Student: The target is Activator of Hsp90 ATPase homologue 1/2-like C-terminal domain-containing protein: MTNTLNKSIYLKASKADVWAFLTDPDKLAMWFHKPKTALAQGDAYAMYGTTSGDKLMWGDIITATPHSYLEYTFTIAPMGDATSTVKWTLEDVAGGTRLSLVHEGLPAGEDAFVLTLALDKGWDGHFAQLRDALHGAD

The starting nanobody, numbered sequentially along its chain, is: QVQLVESGGGLVQPGGSLRLSCAASGFPFRLGLMIWVRQAPGKGPEWIAYILGEIAEFRDDSTKGRFTISRDNAKNTLYLQMTSLKPEDTALYYCARELFSRRVIKYRGPGTQVTVSS

Here is the predicted structure of the unmutated complex.
Amino acid sequence: MTNTLNKSIYLKASKADVWAFLTDPDKLAMWFHKPKTALAQGDAYAMYGTTSGDKLMWGDIITATPHSYLEYTFTIAPMGDATSTVKWTLEDVAGGTRLSLVHEGLPAGEDAFVLTLALDKGWDGHFAQLRDALHGAD
Amino acid sequence: QVQLVESGGGLVQPGGSLRLSCAASGFPFRLGLMIWVRQAPGKGPEWIAYILGEIAEFRDDSTKGRFTISRDNAKNTLYLQMTSLKPEDTALYYCARELFSRRVIKYRGPGTQVTVSS
Repeated sequence: MTNTLNKSIYLKASKADVWAFLTDPDKLAMWFHKPKTALAQGDAYAMYGTTSGDKLMWGDIITATPHSYLEYTFTIAPMGDATSTVKWTLEDVAGGTRLSLVHEGLPAGEDAFVLTLALDKGWDGHFAQLRDALHGAD
Repeated sequence: QVQLVESGGGLVQPGGSLRLSCAASGFPFRLGLMIWVRQAPGKGPEWIAYILGEIAEFRDDSTKGRFTISRDNAKNTLYLQMTSLKPEDTALYYCARELFSRRVIKYRGPGTQVTVSS
């Protein structure tokens, strides 16, 4: 069995603006990690720490439907050669965009639960930064 | 090859403090999921805390207020600062690097003994 993380946030921004923050290197760097090039369907990708320059995560972009849906595989160093899948869905709502994350395929054994905890906490921190970047620091 | 070596254990009285170190080599330390684990006599292993990047968490609130996990990436060293030690903290403490792949096994050090007694 595998674990799945599900998270949603509401952003005072259009789907086009949110999409740019999921795919453009300079915008990704404001809240997440920085890829060398914009994320595009069919490409392999890697993302790097904005201060350290370390390669933090990597995978393949499976689907990139502009302003709507982004899916990529996801590997970080503790996963070795294992992969997981990250799925982003953007939906119009009154006043902004609802952004939903499904991160699935995470190892689920008792000894792997620490990885799930680390990723769960890590995504929460990134979402706080994304909200700040799109809403302006208060 | 991956190598993890703990130090800093010893005999200490209740209420005392110890800082455990885990020297790491053979892998990109700064990117690893590092874990402190302890095993008391006659009991199974118990994870205490983990660190990945800047994210750290403790399993139980009882250790969270007394212990601190940190690392020095320049020295490839993981630390566990323990304060207000109690007899129930007596255990073999070891660090581990987790890889969650079907071709990778867990890596751990031999451990360092912490004994808390009057």

All structures and outcomes here are computed predictions, untested by experiment.

What does I55V+V104S+K106R do?

Tutor: This mutant is predicted to bind more tightly and becomes the running best. In the binder's CDR2, Val55 rests against target Lys121, as isoleucine did. In CDR3, Ser104 grazes target Asp111, while Arg106 lacks the salt bridge that lysine made to it. Binder Glu57 also loses its bridge to target Lys121, so the contacts do not explain the gain.

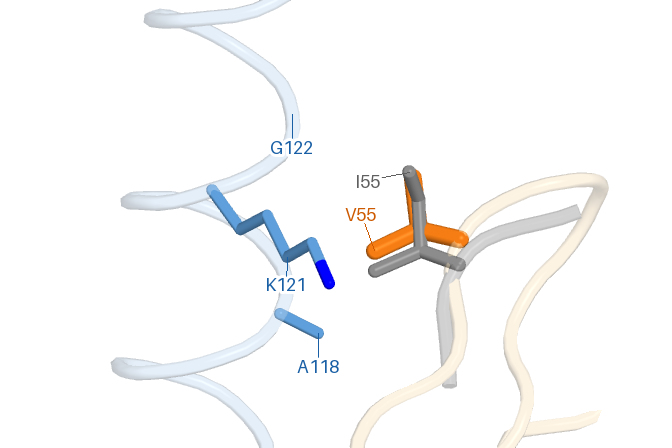
I55V is shown with the old side chain in gray, the new one in orange, and target Ala118, Lys121 and Gly122 in blue. These views use one predicted model apiece and draw its polar contacts as dashes; some don't hold up in repeat predictions, and the text doesn't count them.

Student: What about F100I?

Tutor: It is predicted to bind far more weakly. Phe100, in CDR3, lies against target Pro107, Asp111, Ala112 and Leu115, and its backbone hydrogen-bonds to that of target Pro78. Isoleucine keeps all but the Asp111 contact, yet the binder shifts, and its Leu33 and Ile35 leave target Leu115 and Val114, respectively. The broad ring probably fills this largely nonpolar site better.

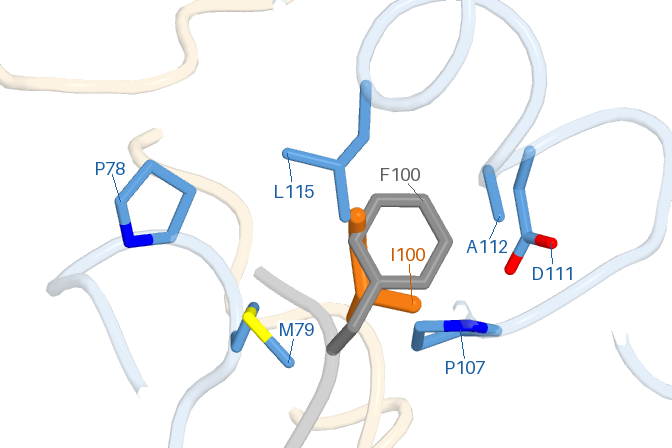
F100I is shown with target Pro78, Pro107, Asp111, Ala112 and Leu115.

Student: How does G32S+E54D+A56P fare?

Tutor: It is inferior by the score. Neither Ser32 in CDR1 nor Asp54 in CDR2 makes a lasting contact, and binder Pro56 keeps alanine's backbone hydrogen bond to target Lys121. Binder Glu57 regains its salt bridge, but Leu33, Ile35 and Leu52 each lose a nonpolar contact with the target. That may be the cost, though no single swap can be blamed.

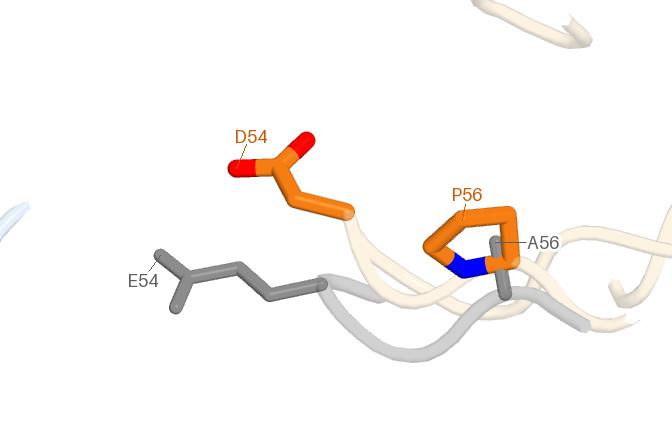
A56P and E54D are shown, with no target residue near enough to draw.

Student: And L33V+Y50W+F100T?

Tutor: Together they are predicted to weaken binding greatly. Val33 in CDR1 no longer reaches target Leu115, and Thr100 loses target Asp111 and Ala112. Trp50 in CDR2 adds contact with target Lys121, while framework Trp47 parts from target Val114. A small, polar threonine plausibly replaces phenylalanine poorly, but the other swaps may contribute.

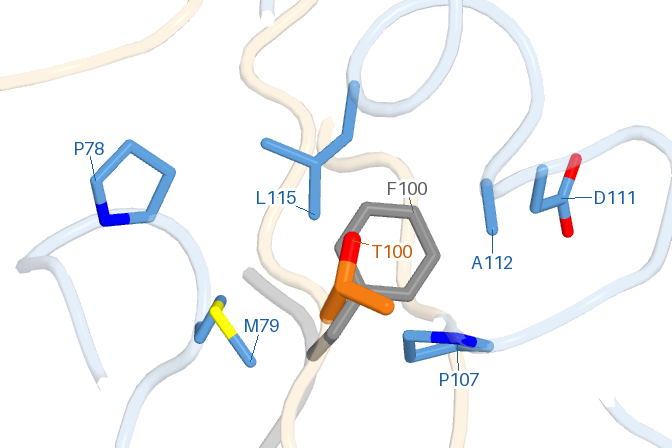
F100T appears among target Pro78, Pro107, Asp111, Ala112 and Leu115.

Student: What happens with E57W+E98Y+S101Q?

Tutor: This mutant is predicted to bind much worse. Binder position 57 trades target Lys121 for Phe113 and Val114. In CDR3, Tyr98 hydrogen-bonds to target Asp111, and Gln101 bonds to the backbone of target Asp81, serine's former partner. The binder shifts, however, and its Ile35 and Trp47 lose target Val114. The new contacts apparently cannot make up for the disturbed fit.

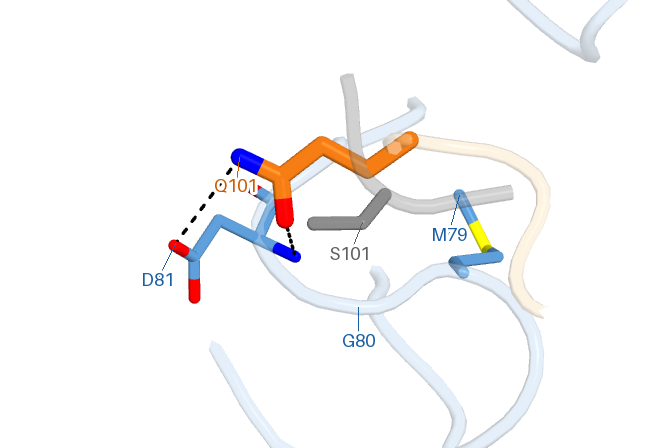
S101Q is shown beside target Met79, Gly80 and Asp81.

Student: What does E98L do alone?

Tutor: It is predicted to strengthen binding and joins the running best. Binder Glu98 only brushed target Pro78 and Asp111, whereas leucine settles against Asp111 and Val114 in a helical stretch. Binder Arg106 gains a salt bridge to that aspartate, although binder Ile35 loses the valine. Removing a negative charge near Asp111 while adding nonpolar surface probably helps.

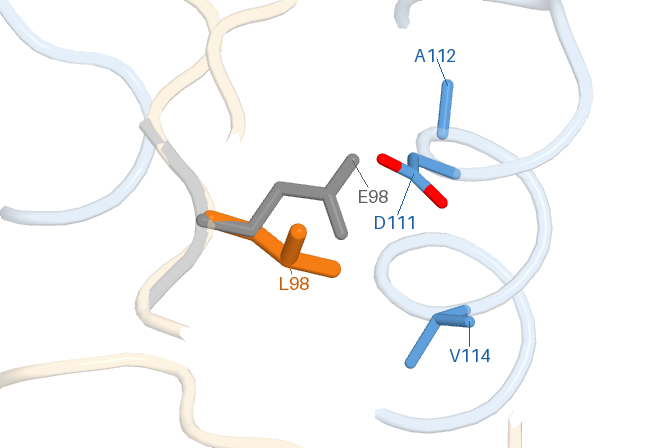
E98L is shown with target Asp111, Ala112 and Val114.

Student: How about L52W?

Tutor: The mutant is predicted to bind more weakly. Tryptophan, in CDR2, keeps leucine's contacts with target Pro78 and Ala118 and adds Ile76 and Leu119, but binder Ser101 loses its hydrogen bond to target Asp81. Perhaps the bulky ring is hard to accommodate, since touching more residues need not mean fitting better.

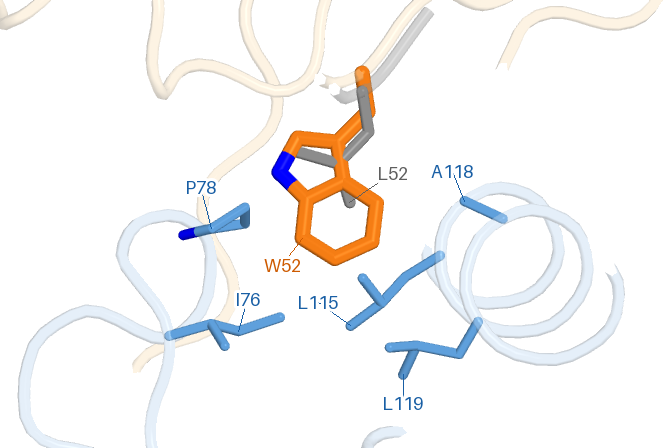
L52W appears with target Ile76, Pro78, Leu115, Ala118 and Leu119.

Student: What comes of G32S+E57D+R103G?

Tutor: It is predicted to bind better, and all three swaps carry forward. Binder Glu57 merely lay against target Lys121, while the shorter Asp57 forms a salt bridge with it. Binder Val55 also gains contact with target Ala118. Binder positions 32 and 103 have no stable contact before or after, so the charge pairing is a likely explanation, though it is not isolated.

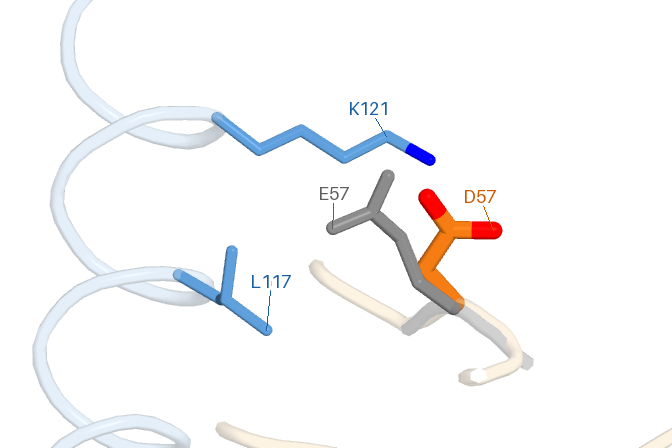
E57D is shown near target Leu117 and Lys121.

Student: And R102H?

Tutor: Predicted binding is about the same, so Arg102 stays in CDR3. Its salt bridge with Asp81, in a target loop, becomes a hydrogen bond from histidine. This suggests that a polar partner serves about as well as a fully charged one.

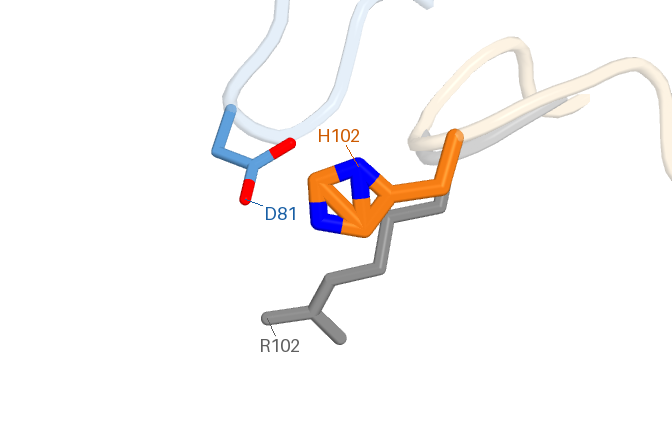
R102H is shown beside target Asp81.

Student: What is the effect of L31I+L99Y+S101L?

Tutor: It is roughly level by the score, and the running best stands. In CDR1, Ile31 keeps target Asp54 and adds Ala77. In CDR3, Tyr99 keeps target Pro78 and adds Gly80, while Leu101 moves from target Gly80 to Asp81. New backbone hydrogen bonds reach that aspartate, but binder Leu33 loses target Val114, so gains and losses may cancel.

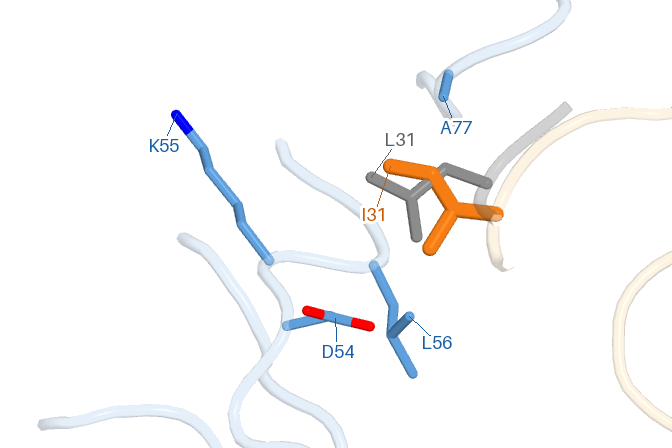
L31I appears with target Asp54, Lys55, Leu56 and Ala77.

Student: How does Y50P compare?

Tutor: It is predicted to bind far worse. Binder Tyr50 covers target Val114, Leu117 and Ala118 and hydrogen-bonds to the Leu117 backbone. Proline loses Leu117 entirely, and binder Val55 and Ala56 let go of target Lys121. Lacking tyrosine's reach and hydroxyl, proline may also distort the backbone supporting CDR2.

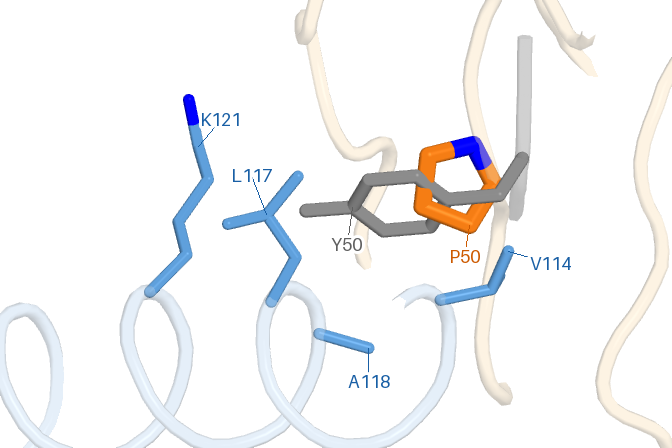
Y50P is shown with target Val114, Leu117, Ala118 and Lys121.

Student: What about F100Y+S101R+R106K?

Tutor: This combination is predicted to weaken binding. Binder Tyr100 keeps target Pro78 and Pro107, but leaves Asp111, Ala112 and Leu115 for Met79, Gly80 and Ala82. Its hydroxyl may be ill suited to the site phenylalanine occupied. Binder Arg101 only skims target Asp81, and Lys106 lacks arginine's salt bridge to target Asp111, which could also matter.

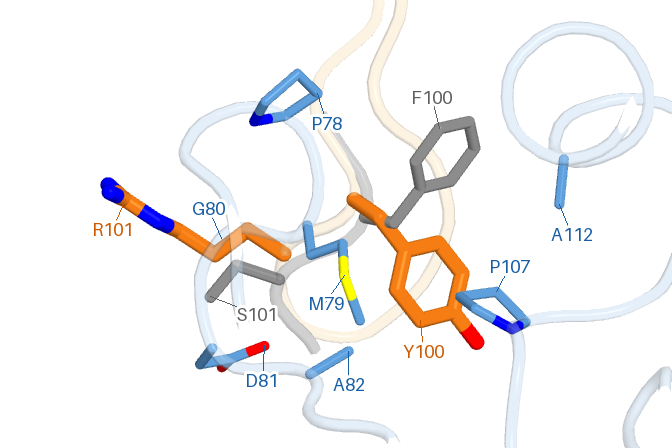
F100Y and S101R are shown with target Pro78, Met79, Gly80, Asp81, Ala82, Pro107 and Ala112.

Student: And S101R by itself?

Tutor: Predicted binding hardly changes, and the swap is not kept. Binder Ser101 sits against target Gly80, whereas arginine makes only glancing contact with Met79, Gly80 and Asp81. That points to F100Y, R106K or both as the source of the previous mutant's loss.

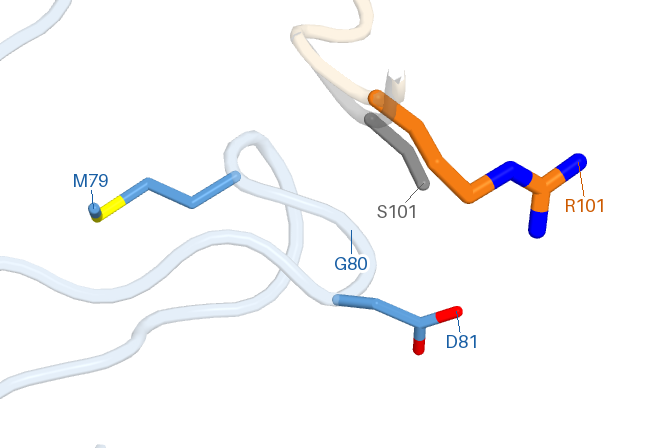
S101R appears beside target Met79, Gly80 and Asp81.

Student: What does I105V do?

Tutor: It is predicted to bind about equally well, so Ile105 remains. Neither side chain at this CDR3 position stays in contact with the target, which probably explains why trimming it matters so little.

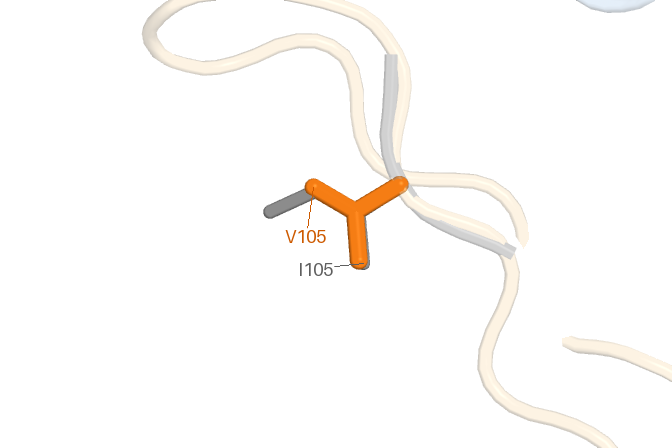
I105V is shown, with no target residue close enough to include.

Student: How does L31F+F100R+R102Y fare?

Tutor: It is far inferior by the score. Binder Phe31 adds target Leu56, but Arg100 abandons phenylalanine's site for target Met79, though its backbone bond to Pro78 survives. Binder Tyr102 loses the salt bridge to target Asp81, and binder Leu98 and Arg106 both lose target Asp111. A charged side chain seems a poor match for the Phe100 site, although these swaps are not separated.

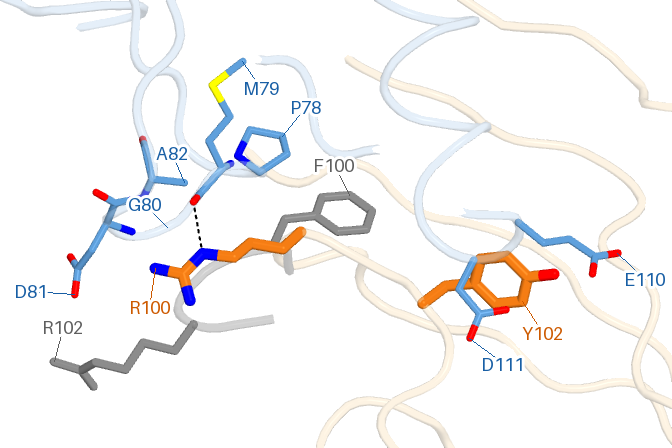
F100R and R102Y are shown with target Pro78, Met79, Asp81, Glu110 and Asp111.

Student: Which design is best overall?

Tutor: The one carrying G32S+I55V+E57D+E98L+R103G+V104S+K106R. It is predicted to bind far more tightly than the start, with a confidently modelled interface. Its sequence is: QVQLVESGGGLVQPGGSLRLSCAASGFPFRLSLMIWVRQAPGKGPEWIAYILGEVADFRDDSTKGRFTISRDNAKNTLYLQMTSLKPEDTALYYCARLLFSRGSIRYRGPGTQVTVSS

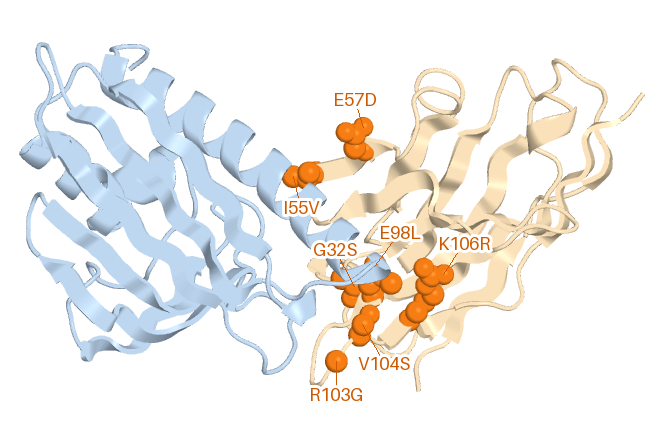
The final complex shows the target in pale blue and the binder in pale orange, with side chains that differ from the start as orange spheres.

Student: What does this target want from a binder?

Tutor: The predictions favor nonpolar coverage of target Pro78 and the helical surface around Val114, Leu115, Leu117 and Ala118. The binder supplies it through Leu33, Trp47, Tyr50, Leu52, Leu98, Leu99 and Phe100. Single swaps support phenylalanine over isoleucine at 100, tyrosine over proline at 50, leucine over tryptophan at 52, and leucine over glutamate at 98.

Around that core, the favored design pairs charges: binder Asp57 with target Lys121, and binder Arg30, Arg102 and Arg106 with target Asp54, Asp81 and Asp111, respectively. The evidence for each pair is less direct, and histidine does about as well at 102. Binder positions 101 and 105 also tolerate the single swaps tried.

The predictions argue against replacing Phe100, since every mutant that does so fares worse. They also disfavor proline at 50, extra bulk at 52, and new contacts that come with a displaced core.